# Side-chain swaps in an antibody against glycine cleavage system H protein

The antibody Fv in this study covered a surface built mostly from strands on the lipoyl-binding domain of glycine cleavage system H protein from Mycobacterium tuberculosis. The patch mixed acidic, aromatic and small polar side chains, with further contributions from loops and helices.

Target sequence: TVRVGITDYAQSALGDVVFVQLPVIGTAVTAGETFGEVESTKSVSDLYAPISGKVSEVNSDLDGTPQLVNSDPYGAGWLLDIQ

Starting Fv: VH: QVQLVQSGAEVKKPGSSVKVSCKASGYTFTGYRISWVRQAPGQGLEYLGYIRFKNLVANYNDKFKGRVTITADKSTSTAYMELSSLRSEDTAVYYCARGLAFGSESYFDVWGQGTMVTVSS VL: DVVMTQSPLSLPVTLGQPASISCRSSQSVVDIYGLYSLYWFQQRPGQSPRRLIYKVSNRFSGVPDRFSGSGSGTDFTLKISRVEAEDVGVYYCMQGLYLISTFGQGTKLEIK

This is the structural model for those sequences.
Amino acid sequence: TVRVGITDYAQSALGDVVFVQLPVIGTAVTAGETFGEVESTKSVSDLYAPISGKVSEVNSDLDGTPQLVNSDPYGAGWLLDIQ
Amino acid sequence: QVQLVQSGAEVKKPGSSVKVSCKASGYTFTGYRISWVRQAPGQGLEYLGYIRFKNLVANYNDKFKGRVTITADKSTSTAYMELSSLRSEDTAVYYCARGLAFGSESYFDVWGQGTMVTVSS
Amino acid sequence: DVVMTQSPLSLPVTLGQPASISCRSSQSVVDIYGLYSLYWFQQRPGQSPRRLIYKVSNRFSGVPDRFSGSGSGTDFTLKISRVEAEDVGVYYCMQGLYLISTFGQGTKLEIK
């Protein structure tokens, strides 16, 4: 199981995150292809899968508190797990 | 088969408003965004803004600041674009277009048929 | 605002010959992964636009091999290796990085 997030550098470049769209649990993802997107006050960026597999968990806290991506990118700001 | 069906053509006077609908059919409408793009006769494409169905938040092209309102009704799978204080320059075909919420390469995968809005005195 | 500038705006081409359309962005369109958020669309006469190319060089399903995209920095190109009659229409580049996408002015391709 691999937990996916975005780096501190990437969240800083994005600016204030206001929306994150993630797939549902059970969705098949493919390494190097998009699985979702992140939207900031400035821009939209695709999210790319680092490995192939199936989504086993999704961080539902990001629906109400997307700024966790900015404030805690390596902790509470995680995106999803791939198995 | 997914379709976006837009409301019919409109003829409007300057200073009035128009509201164009865009209804998704043939598919349960969740996890999408709807974009609005217009094209004046003989001219290029101009992006108005979009709305996400998940949170119903819209983002607008600043060129139209204060004049464009984009809304959606999840229960009917319908998006709306309202343009107020109409001018003759707003005469155009107005398109809605869909995107899946999983990445920008999914944007504009299905287009509505277009709605001609004519603004004349 | 990001301005997308196409050239030429009018492109008469002899059937079977190559065509090339340039697009330049006024600022960076690179996403957080280092990929360019640059797209090409085709609008045939009387039709809604359709997608051709995403992320500079990737063809959408159903787009013929004669269409290819390239570019880096702020300069991008759409090429048609051998123009066919069905390719008549207007071609638009678009950036999708910023909240509000912006299109180039369009390039009208015609058979001469």
């Amino acid at each position: 199981t691999v937990r996916v997030g975005i780096t501190d550098y990437a969240q800083s470049a994005l600016g204030d995150v206001v929306f994150v769209q993630l797939p549902v649990i059970g969705t098949a993802v493919t390494a190097g292809e998009t699985f979702g997107e992140v939207e900031s006050t400035k821009s939209v960026s695709d999210l790319y899968a680092p490995i192939s597999g199936k989504v086993s968990e999704v961080n539902s806290d990001l629906d109400g508190t997307p700024q966790l991506v900015n404030s805690d990118p390596y902790g509470a700001g995680w995106l999803l797990d791939i198995q | 088969q997914v379709q976006l069906v837009q409301s019919g053509a409109e003829v409007k006077k300057p200073g009035s408003s128009v509201k164009v609908s865009c209804k998704a059919s043939g598919y349960t409408f969740t996890g999408y965004r709807i974009s609005w793009v217009r094209q004046a006769p003989g001219q290029g494409l101009e992006y108005l803004g979009y709305i996400r169905f998940k949170n119903l938040v819209a983002n607008y092209n600043d060129k139209f600041k204060g004049r464009v309102t984009i809304t959606a009704d999840k229960s009917t799978s319908t998006a709306y674009m309202e343009l107020s204080s109409l001018r003759s320059e707003d005469t155009a075909v107005y398109y809605c277009a869909r995107g899946l919420a999983f990445g920008s390469e999914s944007y504009f995968d299905v287009w509505g048929q277009g709605t001609m809005v004519t603004v004349s005195s | 605002d990001v301005v997308m500038t196409q050239s030429p705006l009018s492109l008469p081409v002899t059937l079977g010959q190559p065509a090339s359309i340039s697009c330049r962005s006024s600022q960076s369109v690179v996403d957080i992964y280092g990929l360019y958020s640059l797209y090409w669309f085709q609008q045939r006469p009387g039709q809604s636009p359709r997608r051709l190319i995403y992320k500079v060089s990737n063809r959408f399903s159903g787009v013929p091999d004669r269409f290819s995209g390239s570019g880096s920095g702020t300069d991008f190109t759409l090429k048609i290796s051998r123009v066919e009659a069905e390719d008549v229409g207007v071609y638009y580049c678009m950036q999708g990085l910023y909240l509000i996408s912006t299109f180039g002015q369009g390039t009208k391709l015609e058979i001469k």

All structures and binding effects described here were computed, and experiments would be needed to confirm them. Antibody residues are marked HC (heavy chain) or LC (light chain), and unmarked residues belong to the target. Numbering runs sequentially along each chain.

In the starting model, the heavy chain lay over Phe19, Gln21, Glu37 and Glu39, while the light chain covered much of the stretch from Thr41 to Tyr48. Each mutant was compared with its parent, the best design up to that point.

## 1. HC A101M

HC A101M, in CDR-H3, probably lowered predicted affinity, and the parent was kept. The alanine had rested against Gln21, whereas the longer methionine only grazed it. HC Leu100 gained contact with Glu37, but packing on Thr34 and Thr41 was lost. A larger side chain did not automatically make a closer fit.

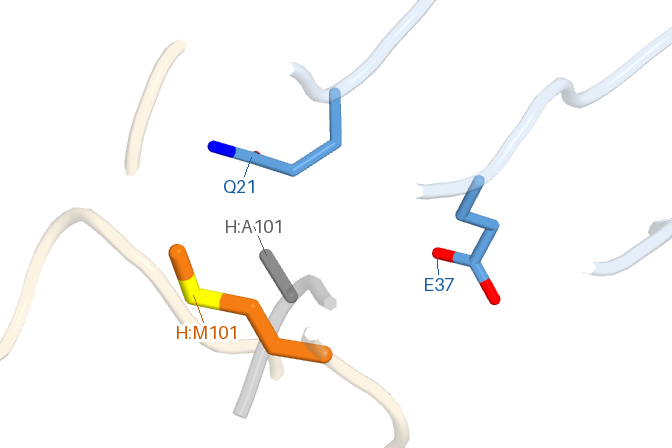
HC A101M beside Gln21 and Glu37, with the old side chain gray, the new one orange and target residues blue. Only one of the repeated predictions is pictured each time, with dashes for its possible hydrogen bonds; the text goes by what most predictions agree on, which may be fewer bonds.

## 2. HC K54T

The CDR-H2 swap HC K54T was predicted to be neutral and was not adopted. Lysine had packed against Phe19 and formed a salt bridge with Asp63, while threonine merely brushed Phe19 and Gln21. New packing by HC Phe102 against Gln21, Leu22 and Gly36 may have offset the loss.

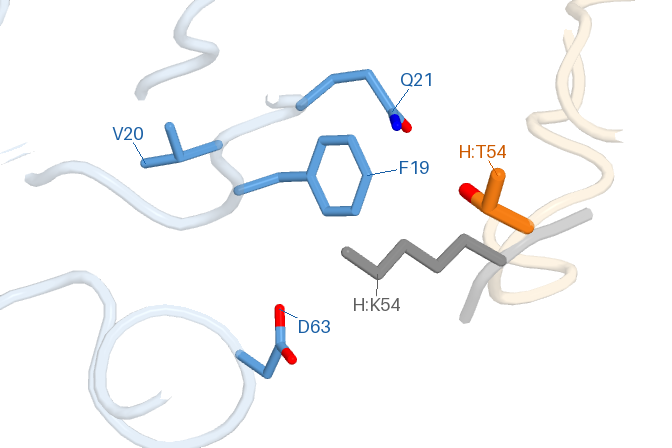
HC K54T with Phe19, Gln21 and Asp63.

## 3. HC N55W, LC Y33V and LC K55M

Together, HC N55W, LC Y33V and LC K55M had a strongly negative predicted effect. In the parent, HC Asn55 touched Phe19, LC Tyr33 lay against Leu47 and Tyr48, and LC Lys55 paired with Asp46. Valine removed an aromatic ring, methionine removed a charge and tryptophan added bulk. The mutant could not be placed reliably on the target, and no single swap could be blamed.

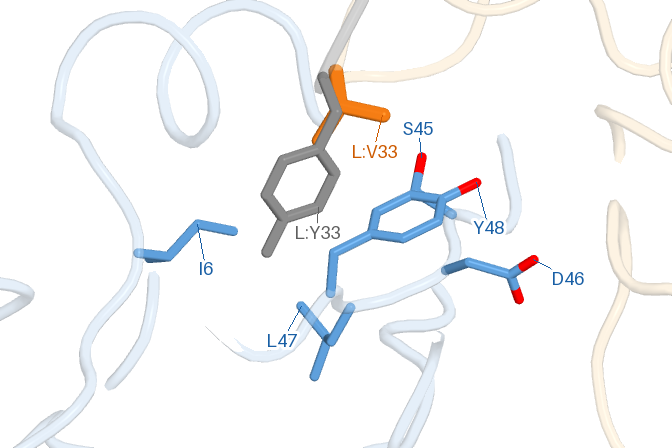
LC Y33V near Asp46, Leu47 and Tyr48.

## 4. HC N55D, HC A101M and HC F102L

Predicted affinity was slightly higher with HC N55D, A101M and F102L, and this mutant became the parent. Aspartate preserved the contact with Phe19. Leucine held on to Pro23 but gave up Phe35, while methionine reached across Phe19, Gln21 and Glu37. Since the same methionine made little contact in mutant 1, its fit seemed to depend on the accompanying swaps, perhaps on having a smaller neighbor.

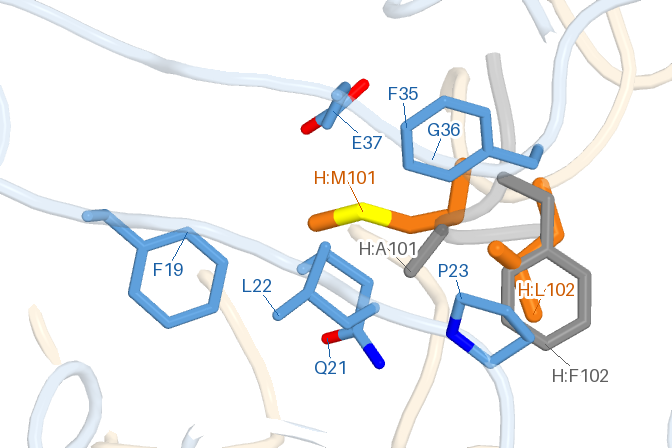
HC F102L and A101M among Phe19, Gln21, Pro23, Phe35 and Glu37.

## 5. HC R33M

On its own, HC R33M in CDR-H1 was predicted to be highly deleterious. The arginine had formed salt bridges with Glu37 and Glu39 and leaned on Val44. With methionine, no dependable binding pose emerged. Methionine is also long and flexible but is uncharged, which suggested that these glutamates needed a positive partner here.

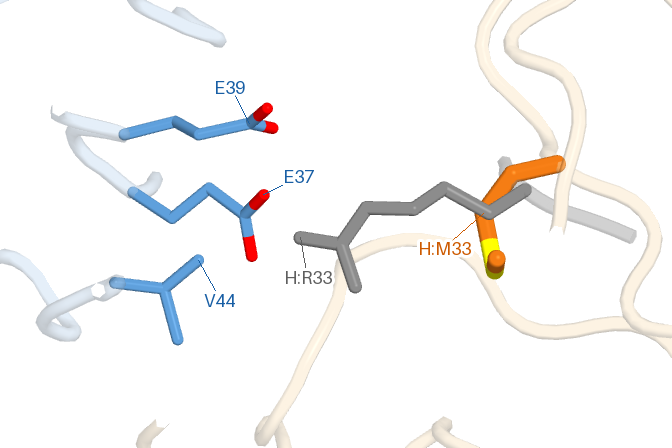
HC R33M with Glu37, Glu39 and Val44.

## 6. HC K54W, LC Y33H and LC Y98T

Combining HC K54W, LC Y33H and LC Y98T gave far lower predicted affinity and left the pose uncertain. HC Lys54 had already tolerated threonine, though tryptophan is much bulkier, and LC Tyr98 had only skimmed Lys42 and Ser43. LC Tyr33, which packed on Tyr48 and hydrogen-bonded to its backbone, was also replaced in mutant 3. Its loss was a plausible cause, but was never tested alone.

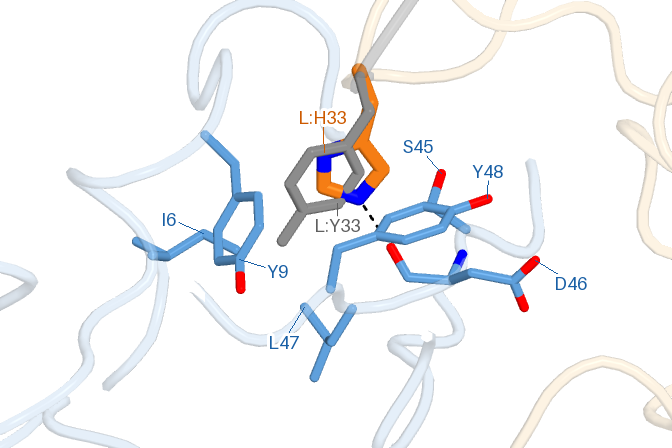
LC Y33H near Ile6, Tyr9, Leu47 and Tyr48.

## 7. HC M101A, HC L102F and LC S37Y

The reversions HC M101A and L102F, joined by LC S37Y, had a negative predicted effect. The new CDR-L1 tyrosine reached Val44 and Asp46, where serine had made no lasting contact. However, alanine lost Phe19 and Glu37, and LC Tyr33 lost its Leu47 contact and its hydrogen bond. Phenylalanine traded Pro23 for Gln21, Phe35 and Gly36. The gains apparently did not cover the losses.

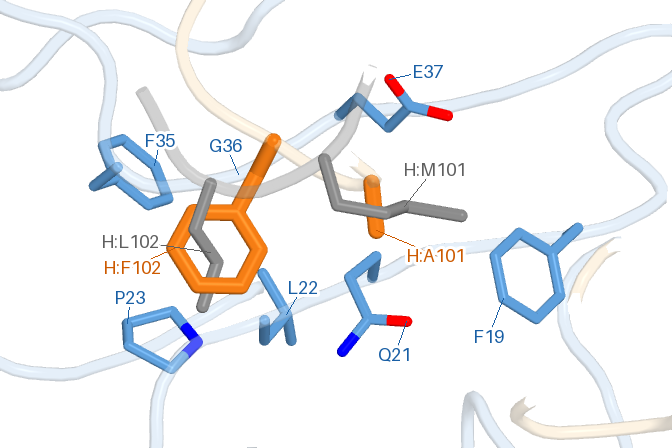
HC L102F and M101A with Phe19, Gln21, Pro23, Phe35 and Glu37.

## 8. HC S104T

HC S104T left predicted affinity essentially unchanged, so the parent stayed. The serine's backbone hydrogen bond to Thr34 gave way to threonine packing against Glu33, while the backbone of HC Met101 bonded to Thr34 and Gly36. CDR-H3 seemed to exchange one set of contacts for another of similar worth.

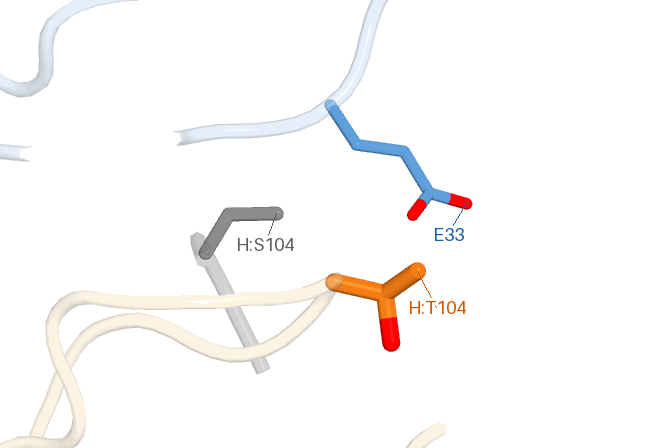
HC S104T beside Glu33, with the parent overlaid on the mutant's pose.

## 9. LC K55N

Predicted affinity was lower after LC K55N in CDR-L2. Lysine had supplied a salt bridge to Asp46 and a hydrogen bond to Tyr48, and the shorter, neutral asparagine made neither. HC Ser104 picked up hydrogen bonds to Asp46, but these appeared to be a poor substitute for the charged partner.

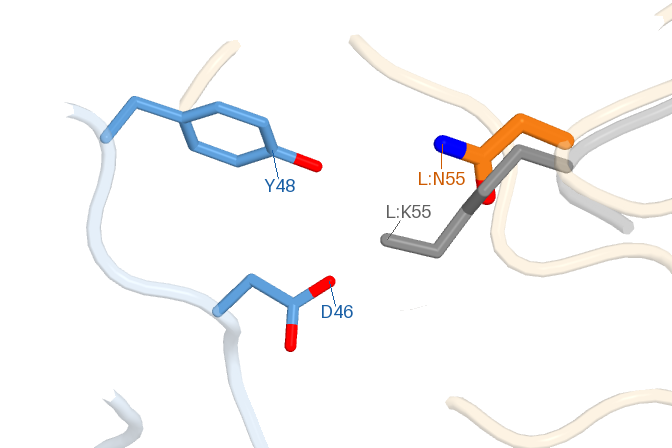
LC K55N with Asp46 and Tyr48.

## 10. HC R33H, HC Y50N and HC R52F

The predicted effect of HC R33H, Y50N and R52F was severely negative. All three original side chains had converged on Glu39, the arginines through salt bridges and the tyrosine through a hydrogen bond. No trustworthy complex was obtained without them. Because replacing HC Arg33 alone had been so costly, the share of the other swaps remained unclear.

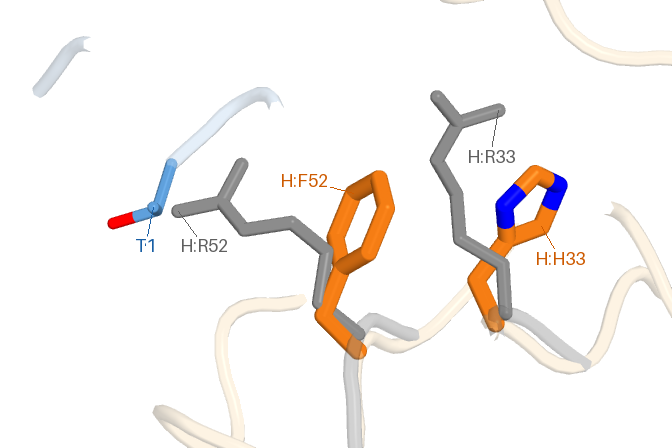
HC R52F and R33H with target Thr1, the parent overlaid on the mutant's pose.

## 11. HC T30D, HC K54S and HC L102F

A mutant carrying HC T30D, K54S and L102F was predicted to be deleterious. Aspartate, like threonine, hardly reached Gln21. Serine lost the Asp63 salt bridge, although mutant 2 had tolerated that loss. Phenylalanine regained Phe35, but HC Met101 came away from Gln21 and Glu37. This echoed mutant 1 and hinted that the methionine fitted better beside leucine.

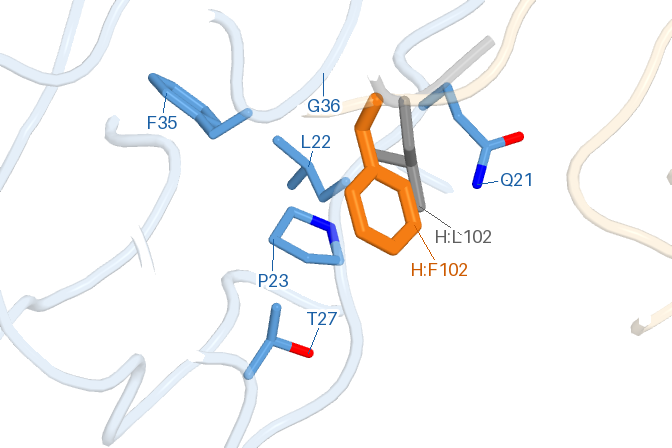
HC L102F near Gln21, Pro23 and Phe35.

## 12. HC Y50G

HC Y50G, in CDR-H2, lowered predicted affinity. Tyrosine had both packed against Glu39 and hydrogen-bonded to it, whereas glycine offered no stable contact. HC Arg52 also lost its packing on Glu39, so the ring may have helped organize its neighbors. New contacts from HC Tyr32 apparently did not compensate.

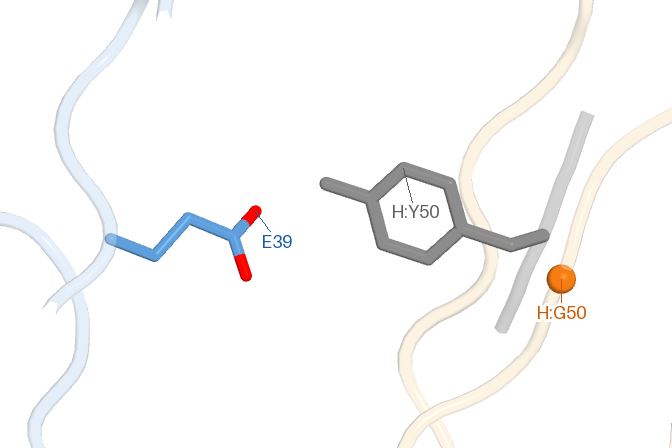
HC Y50G beside Glu39.

## 13. LC L35I

The CDR-L1 swap LC L35I was predicted to be beneficial and was carried forward. Both isomers packed against Tyr48, and LC Tyr33 actually lost its hydrogen bond to that residue's backbone. Isoleucine branches closer to the main chain and may have fitted better, but the contacts did not explain the gain.

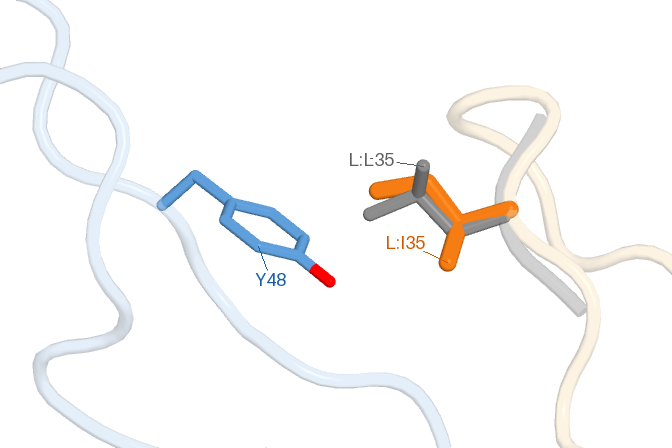
LC L35I beside Tyr48.

## 14. HC G31N, HC L100D and LC S101R

HC G31N, HC L100D and LC S101R had a positive predicted effect, and all three entered the parent. Asparagine formed a hydrogen bond with Gln21, which glycine had scarcely reached. Aspartate made no steady target contact in place of leucine's faint one with Glu37, and arginine only brushed Val44. The hydrogen bond was the most visible gain, although its contribution was not isolated.

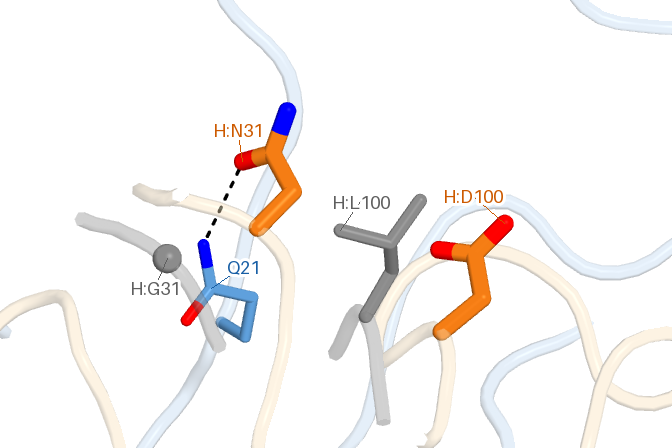
HC G31N and L100D with Gln21.

## 15. HC M101R, LC K55F and LC L97I

With HC M101R, LC K55F and LC L97I, predicted affinity was much lower. Arginine left the methionine's site on Phe19, Gln21 and Glu37 for Thr34, Phe35 and Gly36, and HC Asn31 lost its hydrogen bond. Phenylalanine could not reproduce the lysine's polar bonds to Asp46 and Tyr48. Isoleucine kept the backbone hydrogen bond with Val44, making the other two swaps the likelier causes.

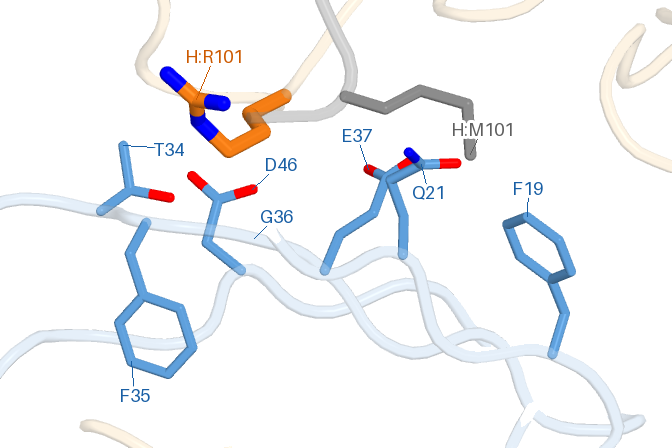
HC M101R among Phe19, Gln21, Thr34, Phe35, Gly36 and Glu37.

## The resulting design

Mutant 14 was the best overall, with far higher predicted affinity than the start. It carried HC G31N, N55D, L100D, A101M and F102L, plus LC L35I and S101R.

Final Fv: VH: QVQLVQSGAEVKKPGSSVKVSCKASGYTFTNYRISWVRQAPGQGLEYLGYIRFKDLVANYNDKFKGRVTITADKSTSTAYMELSSLRSEDTAVYYCARGDMLGSESYFDVWGQGTMVTVSS VL: DVVMTQSPLSLPVTLGQPASISCRSSQSVVDIYGIYSLYWFQQRPGQSPRRLIYKVSNRFSGVPDRFSGSGSGTDFTLKISRVEAEDVGVYYCMQGLYLIRTFGQGTKLEIK

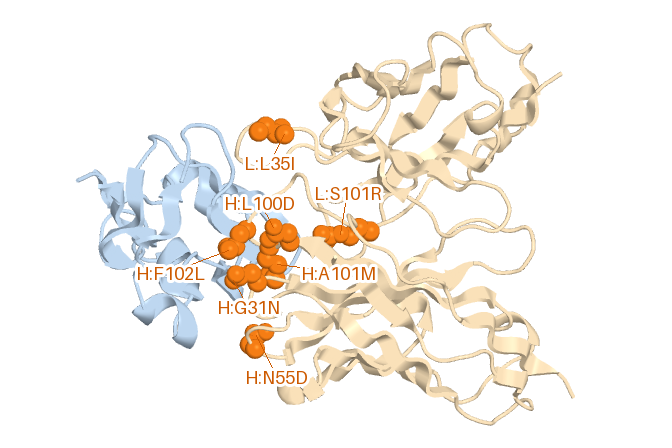
The final complex, with the target pale blue, the antibody pale orange and side chains that differ from the start as orange spheres.

The predictions favored positive charges facing the target's acidic strands: HC Arg33 at Glu37 and Glu39, and LC Lys55 at Asp46. They also favored HC Tyr50 as an aromatic hydrogen-bond donor to Glu39. Single swaps supported each of these, whereas the case for HC Arg52 and LC Tyr33 rested on contacts and combined swaps.

Around that core, the models preferred isoleucine at LC 35 against Tyr48. Within combinations, they favored methionine at HC 101 beside leucine at HC 102, covering Phe19, Gln21 and Pro23, and a hydrogen-bonding asparagine at HC 31. Threonine was tolerated at HC 54 and HC 104. The predictions argued against neutralizing the core charges, stripping away the interface tyrosines, or adding bulk that won new contacts at the expense of existing ones.